# Nanobody mutations against a Clostridium PilZ domain protein

The target is a PilZ domain protein from Clostridium, possibly one domain of a longer chain. Nothing here is measured: all structures and binding effects are computed.

Target sequence: MLKNIYKKGQYIYITPEKRHGERASFNLDIHYPRINDESLYEKYKSNKALMKGINISSTGISLLSKVPVKLGDFISFSMRIGNYPSFWCLCEAKWINHMNEHYLVGCEFFSLTMEQINIIKDYVKKSIQIPISDG

Starting nanobody: QVQLVESGGGLVQAGGSLRLSCAASRSVSNIVLMGWYRQAPGKQRELVADIDDSGDTNYADSVKGRFTIARDNAKNTAYLQMNSLKPEDTAVYYCNALFALPGIIELWGQGTQVTVSS

The predicted pose of the binder on its target:
């Protein structure tokens, strides 16, 4: 278990506070993920979401997974951001932290179109809200 | 800075009930997961129950049907209702929370003793 990293007080940092690119909190329930093109819905047959997107940047997404993930796994799923139509998203697992019944997975996106990147950047910008008043 | 404030532990007879509460000390809108783990003397710490920010719950087999976890997102608080308590439920119960920003941070409460007498 990776819960044995300690900080003063009660905080245990699983990722650094500062990371490349701006990140926003994200809440995407993922019911039909694939790992290396294998359907996890078929494998686990769960009615609950198997993974959850918990933060996002233009280069990657962090996932909370109920199912095991290995370093270098390719994960694909339907991405939904705001009111935009969903699109199929592919990413690679770059780090994994096993937390008892869950796996925290840091992923980098693969082959996003410029339009998809801009959708994500727009979401992130709005979510960290820098007030721009034109009043 | 953010702390988990636990309450509700104590001594109770077998068959009784207790309700644990765990509140984040500040308003934090990105708590992905809240829950409880417990550790009895000589045993490994084990998950009791957790609940994510969509309301999806997970329970250890040993507590299913007896314990219920709920969450009040407005108060950043989770509640664990423990019914039909058994001496085997005696342990220190630790609140746990997972935050998505600014980095991914796991936070633990100080723990509260639950003692179930026969």
């Amino acid at each position: 278990m990776l819960k044995n990293i300690y900080k003063k007080g009660q905080y245990i940092y699983i990722t650094p506070e500062k990371r490349h690119g701006e990140r926003a909190s994200f809440n995407l329930d993922i019911h039909y993920p694939r790992i290396n093109d294998e359907s996890l819905y078929e494998k686990y047959k769960s009615n609950k979401a198997l993974m959850k997107g918990i933060n996002i940047s233009s280069t990657g997404i962090s996932l909370l997974s109920k199912v095991p993930v290995k370093l270098g796994d390719f994960i694909s799923f339907s991405m939904r951001i705001g009111n935009y139509p969903s699109f199929w998203c592919l990413c690679e697992a770059k780090w994994i932290n096993h937390m008892n019944e869950h796996y925290l997975v840091g992923c980098e996106f693969f082959s996003l179109t410029m339009e998809q990147i801009n959708i994500i950047k727009d979401y992130v910008k709005k979510s960290i809200q820098i007030p721009i008043s034109d009043g | 800075q953010v702390q988990l404030v636990e309450s509700g532990g104590g001594l109770v007879q077998a068959g009784g009930s207790l309700r644990l509460s765990c509140a984040a000390s500040r308003s934090v809108s990105n708590i992905v997961l809240m829950g409880w783990y417990r550790q009895a003397p000589g045993k490994q710490r084990e998950l009791v129950a957790d609940i994510d920010d969509s309301g999806d719950t997970n329970y250890a087999d040993s507590v299913k049907g007896r314990f219920t976890i709920a969450r009040d997102n407005a108060k950043n608080t989770a509640y664990l209702q423990m019914n039909s308590l058994k001496p085997e439920d005696t342990a220190v119960y630790y609140c746990n929370a997972l935050f998505a920003l600014p980095g991914i941070i796991e936070l633990w409460g100080q723990g509260t003793q639950v003692t179930v007498s026969s």

Numbering runs sequentially along each chain, without antibody conventions. The binder's CDR3 loop lies along a target strand, its Ile104 and Glu106 pairing backbones with target Ile12, Ile14 and Thr15. In CDR2, binder Asp53 forms a salt bridge with target Lys52, and binder Asp56 with target Lys48 and Lys66. Each trial is compared with the baseline, the best design so far.

## L107T

Does L107T make a stronger binder, a weaker one, or neither?

Result: Neither, as predicted. In CDR3, Leu107 packs against target Gln10 and Tyr11. Threonine keeps the Tyr11 contact and hydrogen-bonds to the Gln10 backbone, apparently an even trade. The baseline stays.

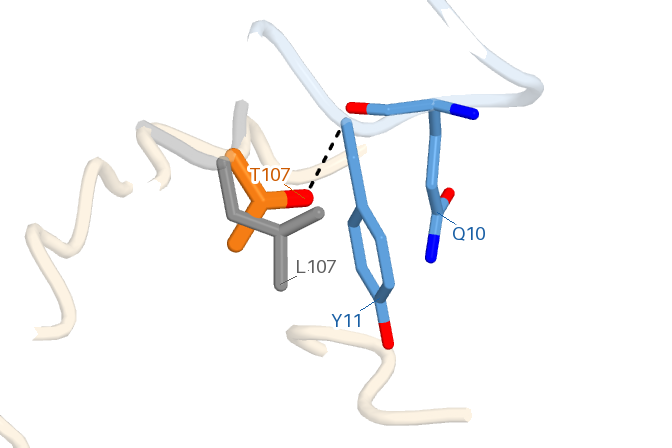
L107T beside target Gln10 and Tyr11, with the old side chain gray, the new one orange and target residues blue. Dashes in these pictures mark polar contacts in a single prediction; the text counts only contacts that most of the models share.

## L33T + D56R

Does L33T + D56R tend to improve or spoil binding?

Result: It is predicted to spoil it badly. Leu33 in CDR1 rests on target His102, and Asp56 pairs with target Lys48 and Lys66. The variant has no reliable pose, so its contacts are unknown. Arginine may be repelled by the lysines, but either mutation could be responsible. Both are dropped.

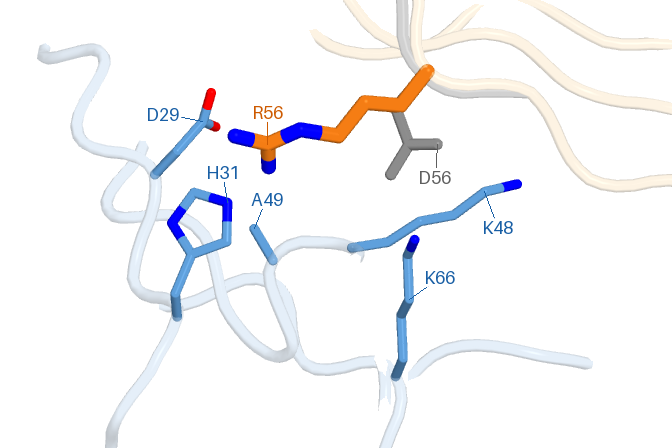
D56R, laid onto the earlier design's pose, near target Asp29, Lys48 and Lys66.

## E106L + L107V

Should we expect E106L + L107V to boost binding?

Result: Yes, a boost is predicted. Like the glutamate, Leu106 pairs with the backbone of target Ile12 and touches Met99, but it also packs against Ile12. Val107 retains target Tyr11 and releases Gln10, which now hydrogen-bonds to binder Trp108 and Gln110. Leucine plausibly suits this hydrophobic patch better than a charge, though the trial cannot separate the mutations. Both enter the baseline.

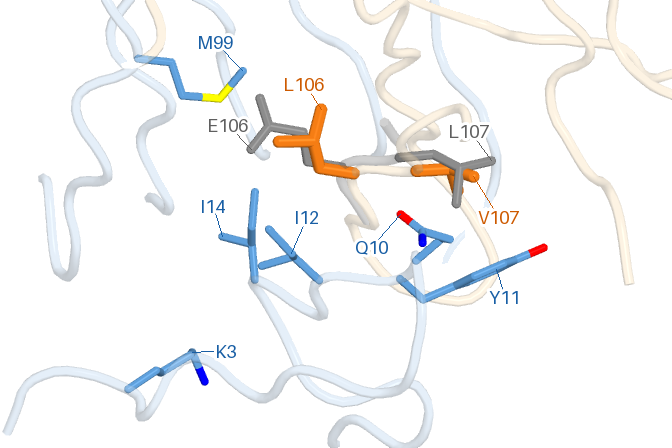
E106L + L107V near target Gln10, Tyr11, Ile12 and Met99.

## N58T + G103D

What does N58T + G103D do to affinity?

Result: It leaves predicted affinity about unchanged. Threonine at CDR2 position 58 touches target Glu101, as asparagine does. Gly103 in CDR3 only grazes the target, whereas aspartate packs against target Tyr13 and forms a salt bridge with Arg19. Binder Leu101, however, leaves target Arg23 and Ala24, perhaps cancelling any gain. Neither mutation is kept.

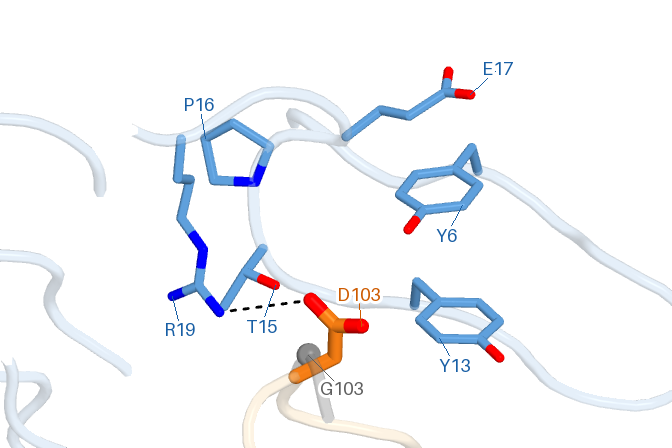
G103D near target Tyr13 and Arg19.

## L98F

What is the binding verdict on L98F?

Result: Unfavorable, with much weaker binding predicted. Both side chains at this CDR3 position contact target Met99 and Leu104. With phenylalanine, though, binder Ile104 loses its backbone pairing with target Thr15, and the loop's contacts with target Glu17 and Arg23 disappear. The bulkier ring may displace the loop. Leu98 stays.

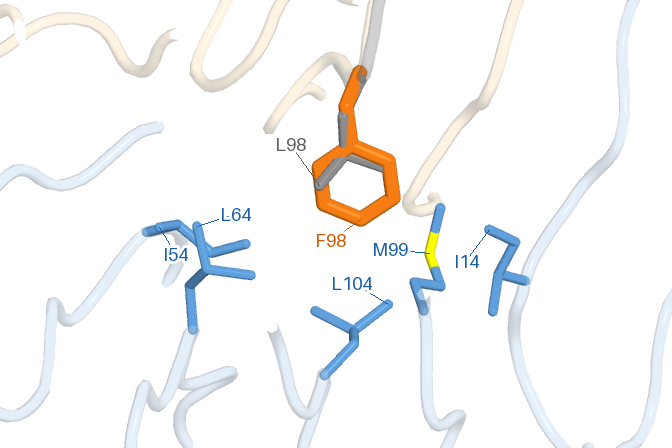
L98F beside target Met99 and Leu104.

## I104S

Is the I104S binder stronger, weaker or unchanged?

Result: Weaker, by prediction. Binder Ile104 packs among target Ile14, Thr15, Trp95 and Leu104. Serine gains a hydrogen bond to target Asn55 but gives up that packing and the backbone pairing with Thr15. A small polar group probably leaves this largely hydrophobic pocket underfilled. Isoleucine stays.

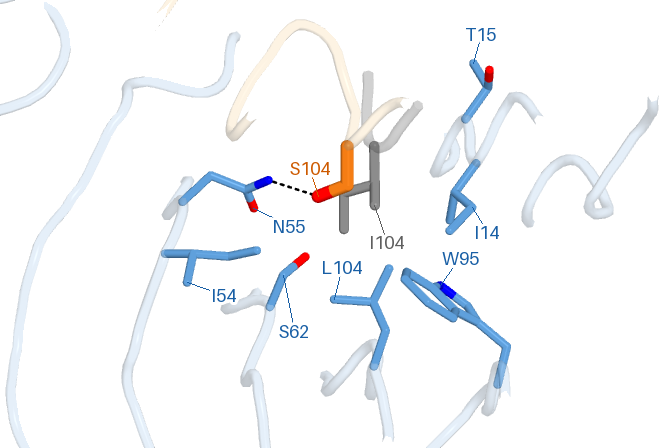
I104S among target Ile14, Thr15, Asn55, Trp95 and Leu104.

## S29G

Is S29G likely to help or harm binding?

Result: It seems to do neither in the model. Ser29 in CDR1 only brushes target Ile132, and glycine makes no lasting contact, so there is presumably little to lose. The baseline stands.

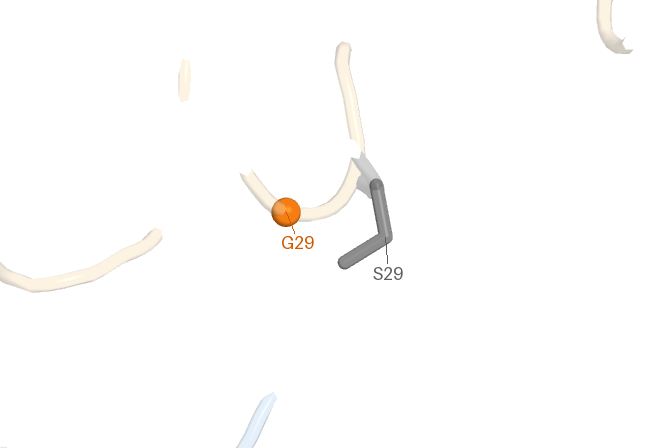
S29G, with the old binder laid onto the new pose and no target residue close enough to draw.

## S54G

Can we expect a boost from S54G?

Result: No, expect no change. Ser54 in CDR2 hydrogen-bonds to target Asp29 and Lys52, and glycine loses those bonds. They may be worth little because water can replace them. The mutation is not adopted.

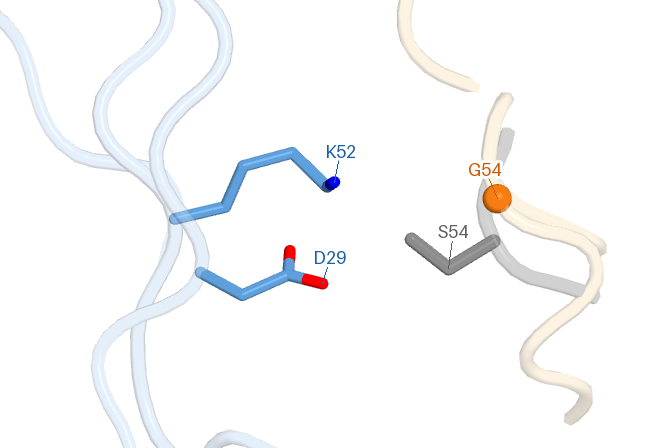
S54G near target Asp29 and Lys52.

## L33Y + V107W

How does L33Y + V107W affect affinity?

Result: It lowers predicted affinity sharply. Binder position 33 shifts from target His102 to Leu64, while Trp107 stays on target Tyr11. Binder Ile104 loses its backbone pairing with target Thr15, and binder Leu106 no longer packs on target Ile12. Either large ring could be disturbing the fit of CDR3. Both are discarded.

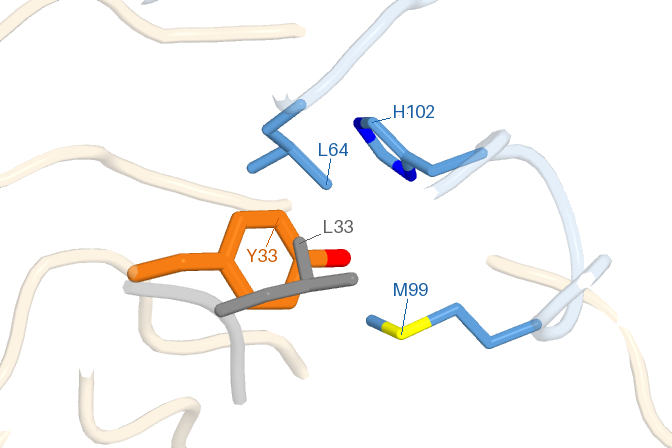
L33Y near target Leu64, Met99 and His102.

## I104M

What is the verdict on I104M?

Result: Unfavorable, with weaker binding predicted. Methionine keeps isoleucine's packing partners and adds target Ile54, yet, like serine, it loses the backbone pairing with target Thr15. Hydrophobicity alone seems insufficient: isoleucine's branched shape, which favors strands, may hold the backbone in register. Isoleucine remains.

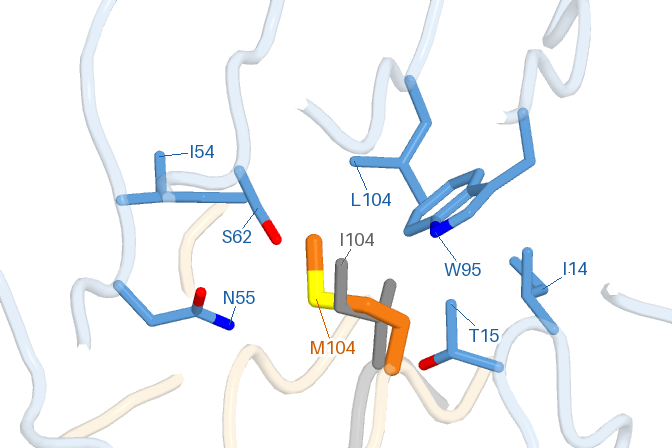
I104M among target Ile14, Thr15, Ile54, Trp95 and Leu104.

## P102S

Does P102S strengthen binding, weaken it, or change nothing?

Result: It is predicted to strengthen it. Pro102 in CDR3 rests against target Glu17; serine instead packs on target Arg23, and its backbone hydrogen-bonds to Asn55. The neighbors adjust, with the backbones of binder Ala100 and Leu101 now bonding to target Ser25 and Asn55, respectively. Removing proline's ring frees a backbone NH and may let the loop settle better. Ser102 joins the baseline.

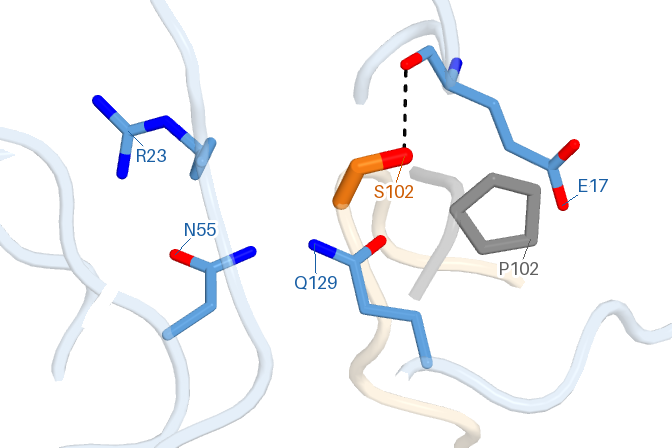
P102S near target Glu17, Arg23 and Asn55.

## L106F

Does L106F tend to improve or spoil binding?

Result: It tends to spoil it in the model. Phenylalanine keeps the backbone pairing with target Ile12 and the contact with Met99, but its side chain moves from Ile12 to Ile14. The flat ring may fit this patch less well, though the contacts alone do not settle why. Leu106 stays.

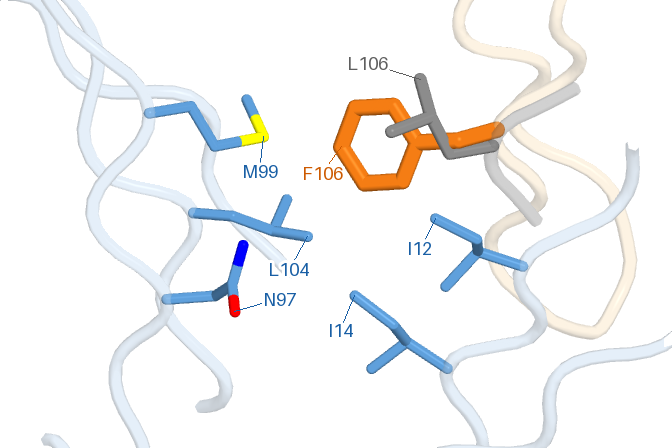
L106F beside target Ile12, Ile14 and Met99.

## D56E

Should D56E boost binding?

Result: No, expect a decline. Binder Asp56 packs against target Lys48 and Lys66, with a salt bridge to the latter. Glutamate keeps the bridge but loses the packing on Lys66. Since the charge is unchanged, its extra length and flexibility are the likely cost. Aspartate stays.

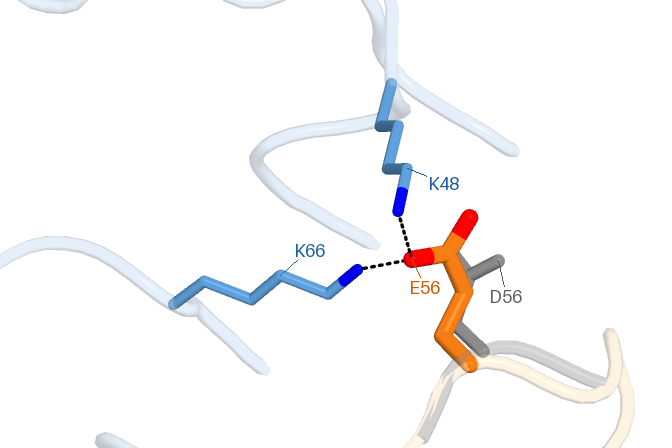
D56E beside target Lys48 and Lys66.

## S102R

What does S102R do to affinity?

Result: It leaves predicted affinity much the same. Arginine loses serine's contact with target Arg23 but keeps the backbone hydrogen bond to Asn55. That such different residues fare alike suggests that the backbone matters most here. Ser102 remains.

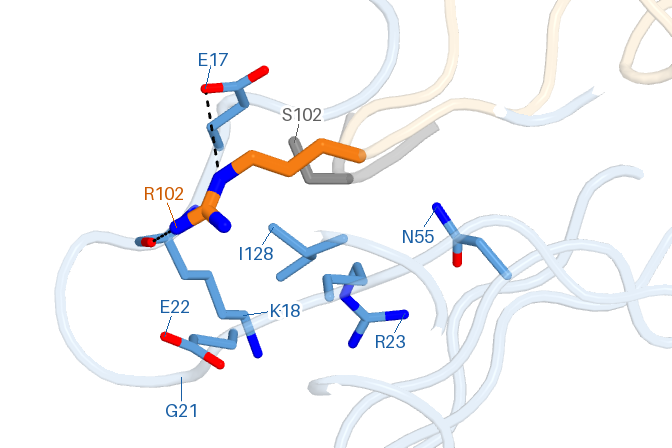
S102R near target Glu17, Arg23 and Asn55.

## V107L

What is the binding verdict on V107L?

Result: Favorable, with stronger binding predicted. Valine touches only target Tyr11, while the longer leucine also reaches Gln10. Elsewhere, binder Ser102 gains a hydrogen bond to the backbone of target Lys18. This return to the original residue suggests that E106L drove the earlier paired gain. Leu107 is kept.

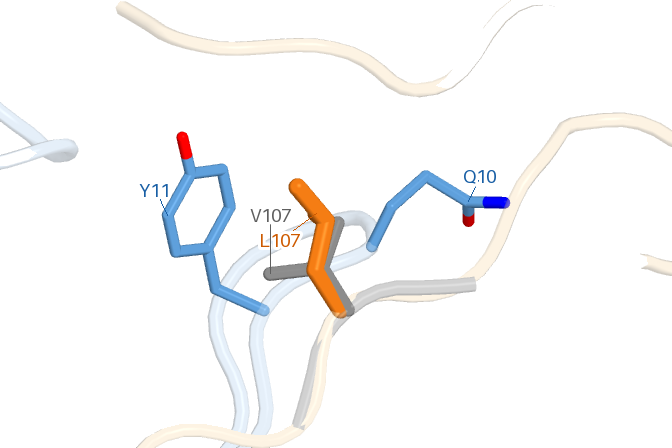
V107L beside target Gln10 and Tyr11.

## What does this target want from a binder?

The best design differs from the start by P102S + E106L. It is predicted to bind far better, with a confidently modelled interface.

Final nanobody: QVQLVESGGGLVQAGGSLRLSCAASRSVSNIVLMGWYRQAPGKQRELVADIDDSGDTNYADSVKGRFTIARDNAKNTAYLQMNSLKPEDTAVYYCNALFALSGIILLWGQGTQVTVSS

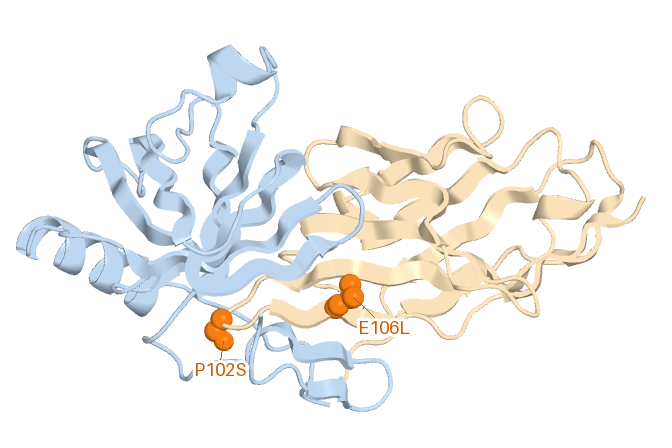
The final complex, target pale blue and binder pale orange, with side chains that differ from the start as orange spheres.

The predictions favor a CDR3 that pairs its backbone with the target from Gln10 to Thr15 and carries well-fitted aliphatic side chains. On the binder, that means Ile104 against target Ile14, Leu106 against target Ile12 and Met99, Leu98 against target Met99, and Leu107 against target Gln10 and Tyr11. Binder position 102 does better with serine than proline and also tolerates arginine, probably because both let its backbone bond to target Asn55. At binder position 56, the short, acidic aspartate best suits target Lys48 and Lys66.

The predictions disfavor phenylalanine at binder positions 98 and 106, serine or methionine at 104, and glutamate at 56. Threonine or tyrosine at 33, arginine at 56 and tryptophan at 107 are suspect, but appear only in pairs. The side chains of binder Ser29 and Ser54 seem dispensable, and an added hydrogen bond or salt bridge does not by itself bring a predicted gain.